# Reading a nanobody interface with a VapC family toxin

The target, a type II toxin-antitoxin system VapC family toxin from the Terrabacteria group: MKLLLDTHSLIWFLSGDLRLSFPARQLIEDTNNERFVSIASLWEIAIKVSIGKLQLHRPFEELFSTNSSLTVLSC

The starting binder, a 117-residue nanobody: QVQLQESGGGLVQPGGSLRLSCAASGSTSGIILMGWYRQAPGKQRELVAAILGSSLTGYADSVKGRFTISRDNAKNTVYLQMNSLKPEDTAVYYCTAFDGTTLSLYWGQGTQVTVSS

This is the structural model for those sequences.
């Protein structure tokens, strides 16, 4: 399955926020799925984390594990 | 504890090419996201290109097909190959890096690119 992660879904996934439903979280974690994220979303998260406005619950690098597919979209 | 040093900027004619380099030094093992921003006079800083890990790349629409970002296998140096340069590409280009372990964001001092006849 191909999953387009918008900025909010990506933030909720990495931060452990319950606004991301359990079924959606399982889809993102399933290594058989392809994940698509924009480069703008990645930098927004990096900036927010670096200034303390966002706390990660999951490692940033979990998004590109060798057992899963990630594609970075141009903005 | 990370220092970013850009190089490769300069003056070039429209249609020309430049290759920017950004060398990261210090405690670099946690750096997972690197990229390039640029700022033209009187404009806001804008994202140009980024690389996640060693191979996952993305570009601003204005540079797609003309610019290529790449990263050394050792993850200490990122490059921006800029082809088919236009006057609109004139800006200071900044390297940036995010360390996913320390959660720190680093910026270089910038390198000037001028595209003019």
């Amino acid at each position: 399955m191909k999953l387009l992660l918008d900025t909010h879904s990506l933030i909720w996934f990495l931060s452990g926020d319950l606004r991301l439903s359990f079924p959606a979280r399982q889809l993102i974690e399933d290594t058989n799925n392809e994940r698509f994220v924009s480069i703008a979303s990645l930098w927004e998260i990096a900036i927010k984390v670096s200034i303390g406005k966002l706390q990660l619950h999951r490692p940033f690098e979990e998004l590109f594990s060798t057992n899963s597919s990630l594609t970075v979209l141009s903005c | 504890q990370v220092q970013l040093q850009e190089s490769g900027g300069g003056l070039v004619q429209p249609g020309g090419s430049l290759r920017l380099s950004c060398a990261a030094s210090g405690s670099t093992s946690g750096i997972i996201l690197m990229g390039w921003y640029r700022q033209a006079p009187g404009k806001q800083r804008e994202l140009v290109a980024a690389i996640l890990g060693s191979s996952l790349t993305g570009y601003a629409d204005s540079v797609k097909g003309r610019f290529t970002i790449s990263r050394d296998n050792a993850k200490n140096t990122v490059y921006l190959q800029m082809n088919s340069l236009k006057p609109e590409d004139t800006a200071v280009y900044y390297c940036t890096a995010f360390d996913g372990t320390t959660l720190s964001l680093y910026w270089g001092q910038g390198t000037q690119v001028t595209v003019s006849s």

The site is largely hydrophobic. Target helices present I39, L42, W43, A46, I47, V49, F60 and F64, along with the polar S50 and acidic E61. A strand adds L70 and V72, followed by a loop carrying S74 and C75. The nanobody covers this surface with all three CDRs and its framework residues Y37 and L47.

Numbering runs sequentially along each chain, not by an antibody scheme, and every substitution is in the binder. All structures and binding effects described here are predictions, not measurements.

## 1. L33→V

Think of L33→V as a predicted downgrade to binding. In the parent sequence, our best design so far, L33 of CDR1 rests against target L42 and W43. Valine is a carbon shorter and may not reach them as well, though the variant cannot be placed reliably enough to check.

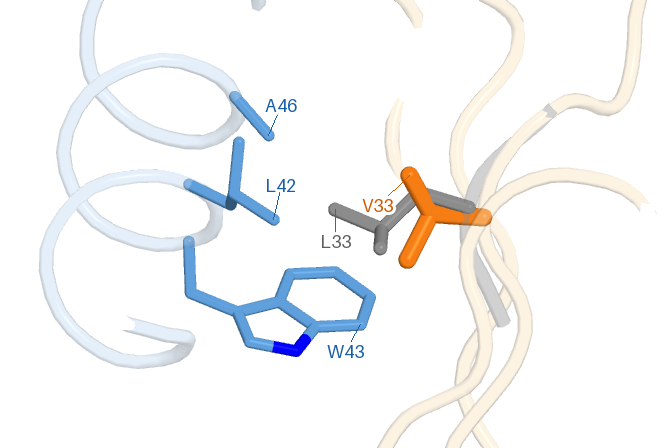
L33→V laid onto the parent pose, with the old side chain gray, the new one orange and target L42, W43 and A46 blue. The close-ups each come from a single predicted structure, whose polar contacts are dashed; the text counts only contacts that most of the models share.

## 2. F98→T

Under F98→T, the interface is expected to become much weaker. F98 in CDR3 lays its ring against target A46, V49 and F60. No dependable binding mode emerges with threonine, which is presumably too small and polar to cover that greasy patch.

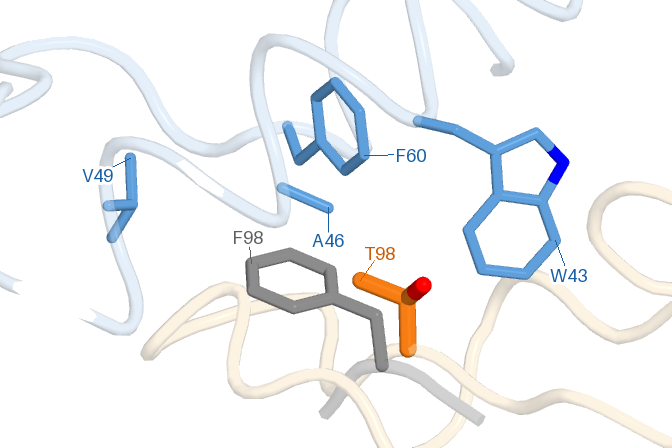
F98→T beside target W43, A46, V49 and F60.

## 3. F98→S

Benchmarked against the parent sequence, the F98→S variant ranks far lower for predicted binding. Serine offers target A46, V49 and F60 even less nonpolar surface than threonine does. The geometry is again uncertain, but losing the ring is the likely problem in both cases.

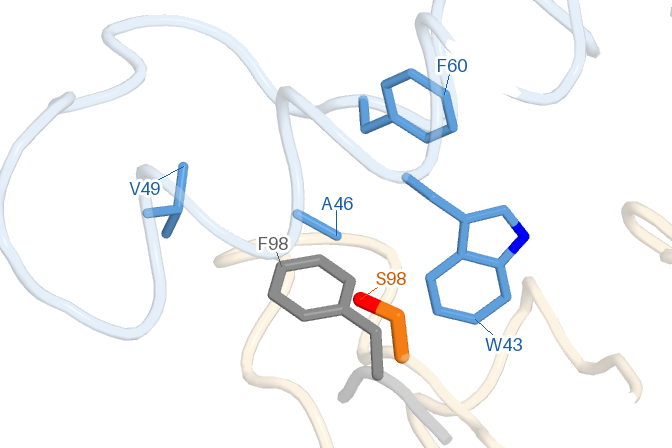
F98→S with target W43, A46, V49 and F60.

## 4. L52→A/T96→V

For L52→A/T96→V, the affinity prediction is an improvement over the parent sequence. In CDR2, L52 touches target L42, F60, F64 and V72, whereas alanine keeps only F64. In CDR3, position 96 stays against target W43 while exchanging a hydroxyl for a methyl. Binder F98 also loses touch with target V49.

Valine may suit the indole better, and alanine may relieve crowding, but this variant cannot separate the effects. Both substitutions are carried forward.

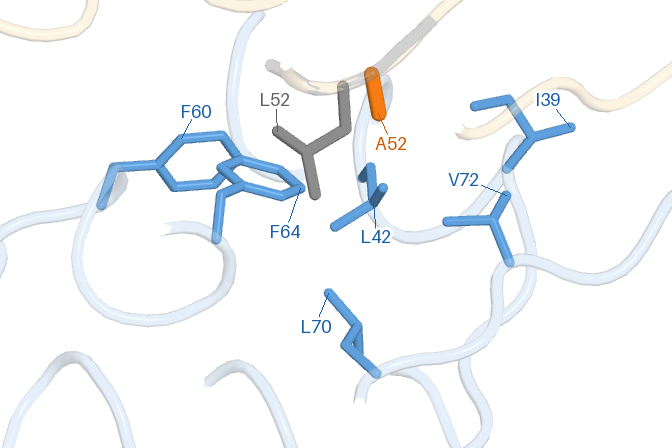
L52→A among target I39, L42, F60, F64, L70 and V72.

## 5. F98→L

After F98→L, modelled binding deteriorates sharply. The parent's phenylalanine now lies against target W43, A46 and F60, while the leucine variant has no trustworthy placement. Since leucine fails along with the polar replacements, I infer that the ring's size or flatness matters beyond simple hydrophobicity.

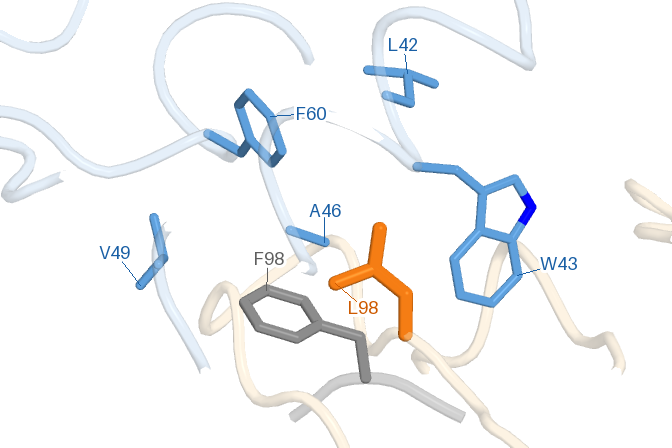
F98→L near target L42, W43, A46, V49 and F60.

## 6. V96→Y

Think of V96→Y as a major downgrade to predicted binding. V96 sits directly against target W43, which is also surrounded by binder L33, Y37 and L105. There is probably no room for a phenol ring, although the variant's structure is too uncertain to establish a clash.

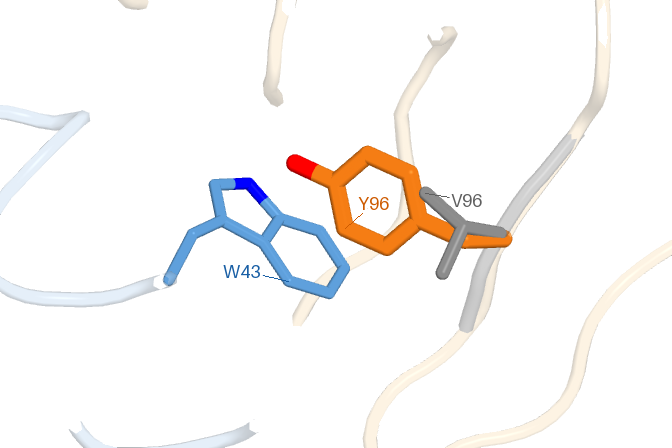
V96→Y laid onto the parent pose beside target W43.

## 7. I32→S

Under I32→S, the interface is predicted to become stronger. Isoleucine at this CDR1 position leans on target F60, E61 and F64. Serine gives up the aromatic neighbours, stays against E61 and hydrogen bonds to it. A small hydroxyl is plausibly better company for a carboxylate than a bulky hydrocarbon is. S32 joins the parent sequence.

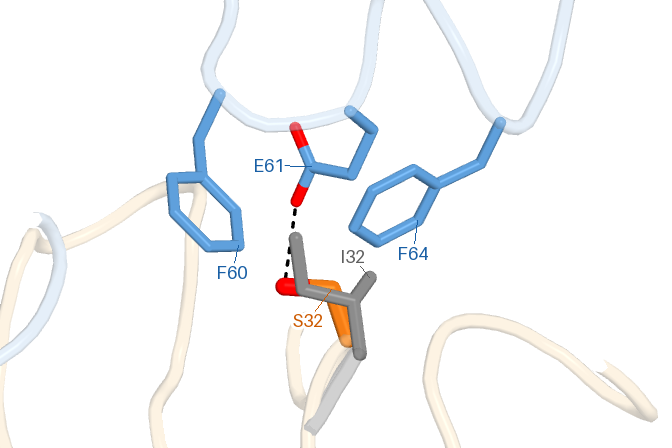
I32→S with target F60, E61 and F64.

## 8. V96→T

Set against the parent sequence, the V96→T variant ranks lower for computed binding. Both side chains touch target W43 and have nearly the same shape, so the preference probably reflects methyl versus hydroxyl against the indole. This reversion shows that valine contributes in the current background, while leaving the separate effect of L52→A unknown.

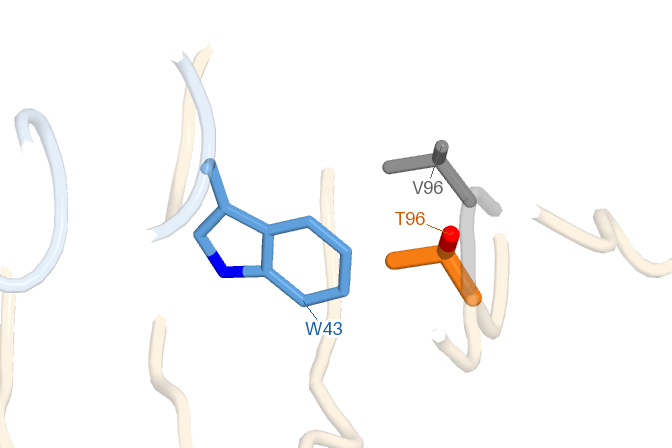
V96→T next to target W43.

## 9. L33→V

For L33→V in the updated parent sequence, predicted affinity shows a steep decline. Leucine now reaches target F60 as well as L42 and W43, and valine again yields no reliable complex. The penalty is larger than before, perhaps because the smaller residues at binder positions 32 and 52 leave more of the packing to L33.

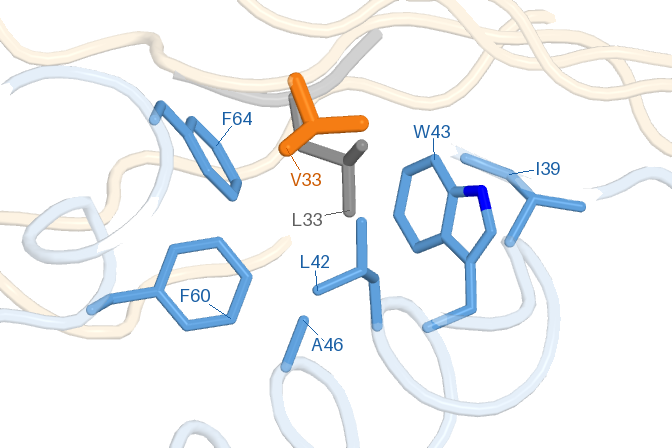
L33→V laid onto the parent pose among target I39, L42, W43, A46, F60 and F64.

## 10. G35→P

After G35→P, predicted binding deteriorates severely. G35, at the end of CDR1, only grazes target W43. Proline makes fuller contact with that ring, but binder L47 comes away from target A40 and W43. The proline may take up space that the framework packing needs, or its constrained backbone may distort the local fold.

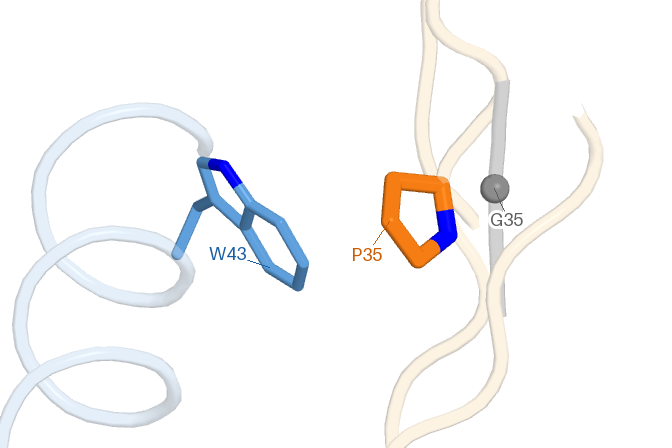
G35→P beside target W43.

## 11. L33→W

Think of L33→W as a large downgrade to modelled binding. Leucine fits among target L42, W43 and F60, and an indole probably overfills that space, though no well-defined arrangement emerges to confirm it. Together with valine, this suggests a narrow tolerance for size and shape.

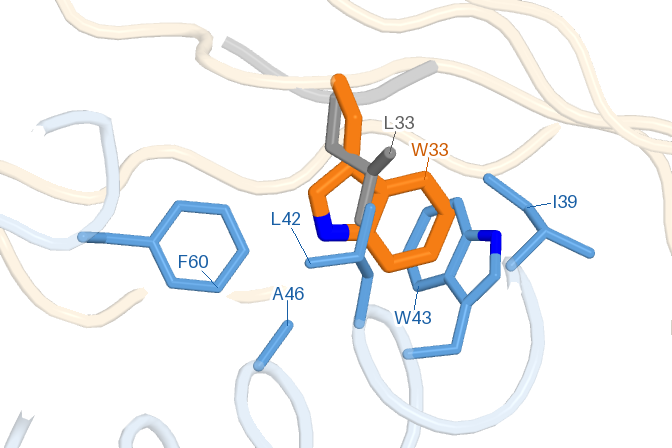
L33→W laid onto the parent pose with target I39, L42, W43, A46 and F60.

## 12. L56→M

Under L56→M, the interface is expected to become stronger. This CDR2 leucine touches target F64 and L70, and methionine keeps both while extending to V72. Its longer, flexible chain seems to follow the hydrophobic strand better.

Elsewhere, binder F98 picks up contact with target W43 in this comparison, binder L47 leaves target A40, and binder S32 loses its packing against target E61 while retaining the hydrogen bond. M56 is carried forward.

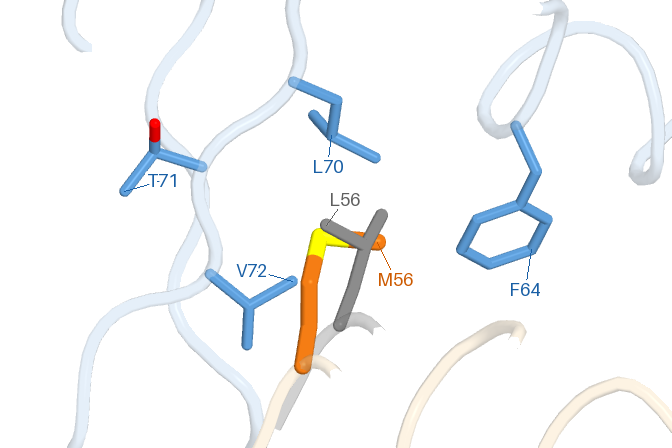
L56→M along target F64, L70, T71 and V72.

## 13. L105→R

Benchmarked against the parent sequence, the L105→R variant ranks far lower for predicted binding. L105 in CDR3 covers target W43 and I47. The arginine variant cannot be positioned with confidence, but partly burying a charge on these nonpolar side chains would likely be costly.

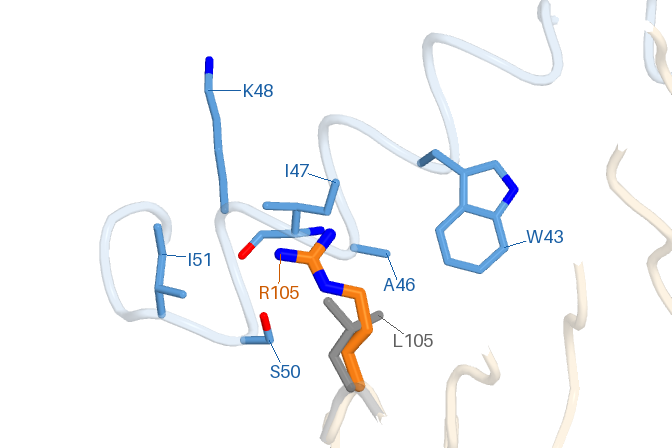
L105→R laid onto the parent pose near target W43, A46, I47, K48, S50 and I51.

## 14. S32→L

For S32→L, the affinity prediction is a large decline from the parent sequence. Serine hydrogen bonds to target E61 and now also touches F64. Leucine spreads over target F60, E61 and F64 but cannot make that bond, and binder L33 loses target F60. As with the original isoleucine, hydrophobic bulk appears a poor exchange for a polar partner to E61.

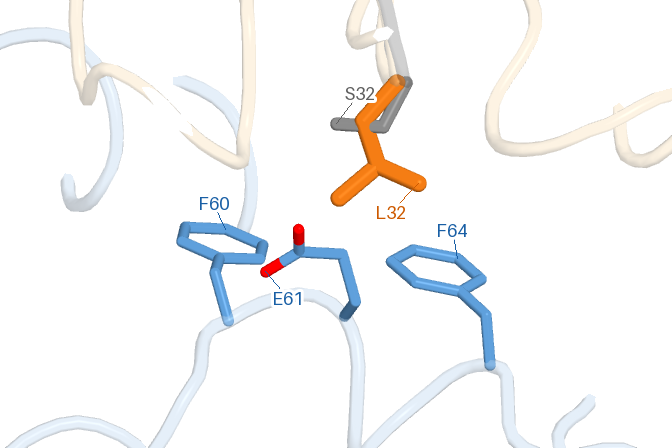
S32→L with target F60, E61 and F64.

## 15. Y59→E/L105→I

After Y59→E/L105→I, computed binding deteriorates greatly. Y59 in CDR2 uses its backbone to hydrogen bond to target S74 and the main chain of C75, and glutamate keeps only the S74 bond. I105 retains target W43 and I47 and adds A46 and S50, while binder S32 regains packing against target E61.

The cost could come from loosening the target loop, from the new charge or from β-branching at 105. Neither substitution can be blamed individually.

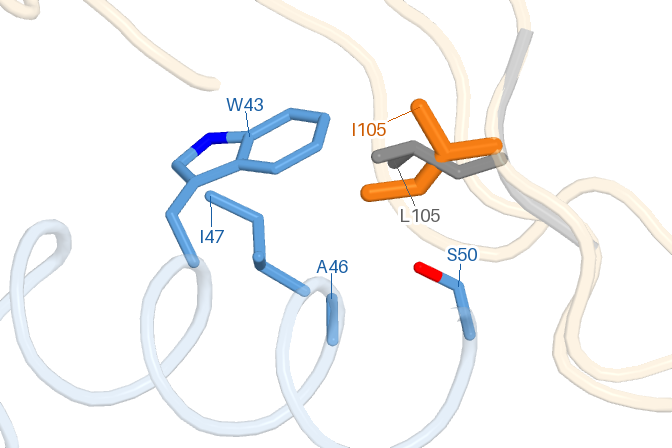
L105→I beside target W43, A46, I47 and S50.

## 16. L33→M

Think of L33→M as roughly neutral for predicted binding. Methionine preserves leucine's contacts with target L42, W43 and F60 and also reaches F64. Its similar volume and flexible chain probably let it fit where valine and tryptophan do not. The extra reach brings no clear benefit, so the parent sequence keeps L33.

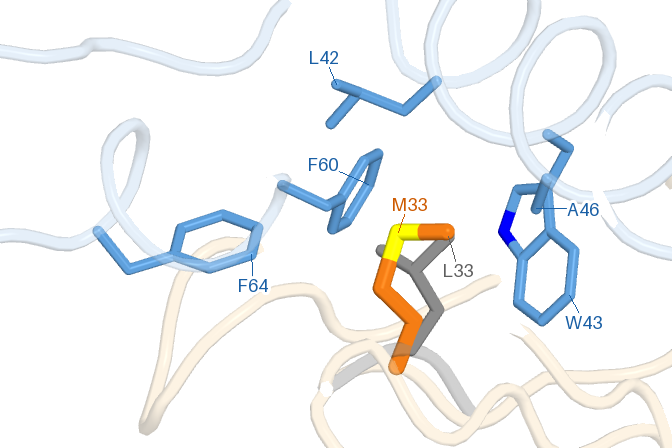
L33→M among target L42, W43, A46, F60 and F64.

## 17. L105→W

Under L105→W, the modelled interface becomes weaker. Tryptophan keeps target W43 and I47, adds A46 and hydrogen bonds to S50. Binder Y37 gains a hydrogen bond to target W43, and binder S32 and A52 reach target F60 and I39, respectively.

However, binder L47 loses target I39, and binder Y59 loses its backbone bonds to target S74 and C75. My reading is that the large ring shifts the nanobody, giving up more at the loop than it gains locally.

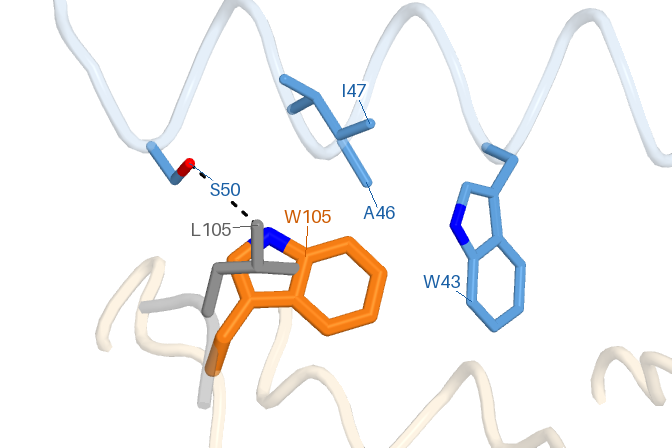
L105→W with target W43, A46, I47 and S50.

## 18. G53→N/M56→K

Compared with the parent sequence, the G53→N/M56→K variant ranks far lower for predicted binding. In CDR2, G53 just brushes target F64, and asparagine only skims E61 and F64. Lysine keeps target F64 and L70 but trades V72 for S68, hydrogen bonding to its backbone.

Binder S32 shifts its packing from target F64 to E61, binder L33 gains target F64, and binder L47 regains target A40. The bonds from binder Y59 to target S74 and C75 disappear again. A charge on the hydrophobic strand or the loss of glycine's backbone freedom could be responsible, and the pairing leaves that open.

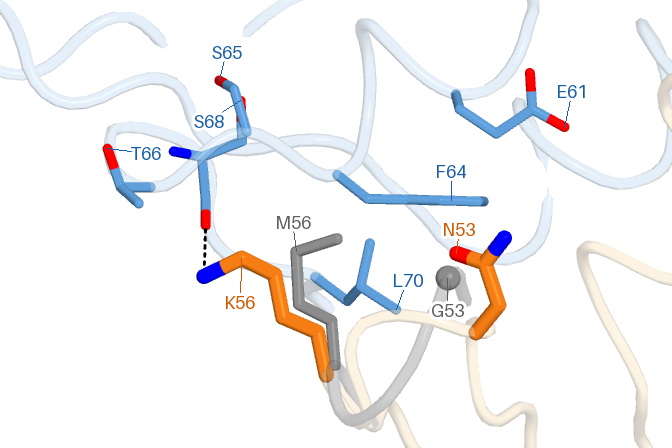
G53→N/M56→K, with the parent binder laid onto the new pose, near target E61, F64, S65, T66, S68 and L70.

## The final design and what the target wants

The best design is variant 12, which carries I32→S/L52→A/L56→M/T96→V. Its interface is confidently modelled, and its predicted binding is far better than that of the starting nanobody.

Its sequence: QVQLQESGGGLVQPGGSLRLSCAASGSTSGISLMGWYRQAPGKQRELVAAIAGSSMTGYADSVKGRFTISRDNAKNTVYLQMNSLKPEDTAVYYCVAFDGTTLSLYWGQGTQVTVSS

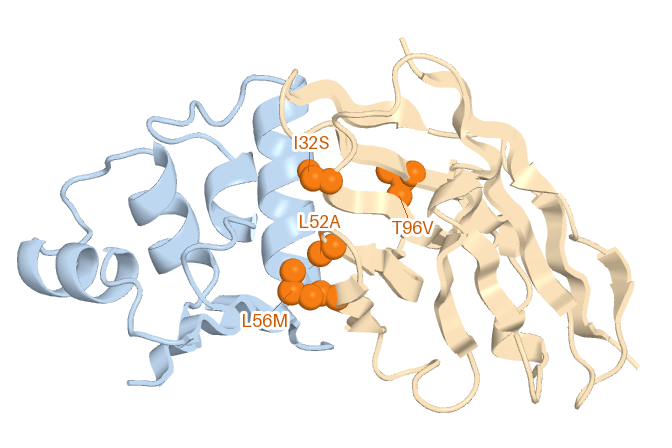
The final complex, with the target pale blue, the binder pale orange and the side chains of I32→S/L52→A/L56→M/T96→V as orange spheres.

The predictions favor a closely fitted nonpolar collar around target W43 and its helical neighbours. On the binder, that means phenylalanine at 98, leucine or methionine at 33, compact valine at 96 and leucine at 105. Y37, L47 and A50 complete the collar, and glycine at 35 appears to leave it room.

At the edges, they favor a small hydrogen-bond donor at binder position 32 facing target E61, and a flexible hydrophobe, methionine, at 56 along target F64, L70 and V72. Alanine at 52 is compatible with this arrangement, though never tested alone. The backbone bonds from binder Y59 to target S74 and C75 seem worth preserving, since the variants seen to lose either are all predicted to bind worse.

The predictions disfavor replacing the ring at 98 with smaller side chains, shortening 33, or putting large aromatics at 33, 96 or 105. They also argue against bulky aliphatics at 32, proline at 35 and arginine at 105. On this surface, matching each position's size and polarity appears to matter more than touching additional target residues.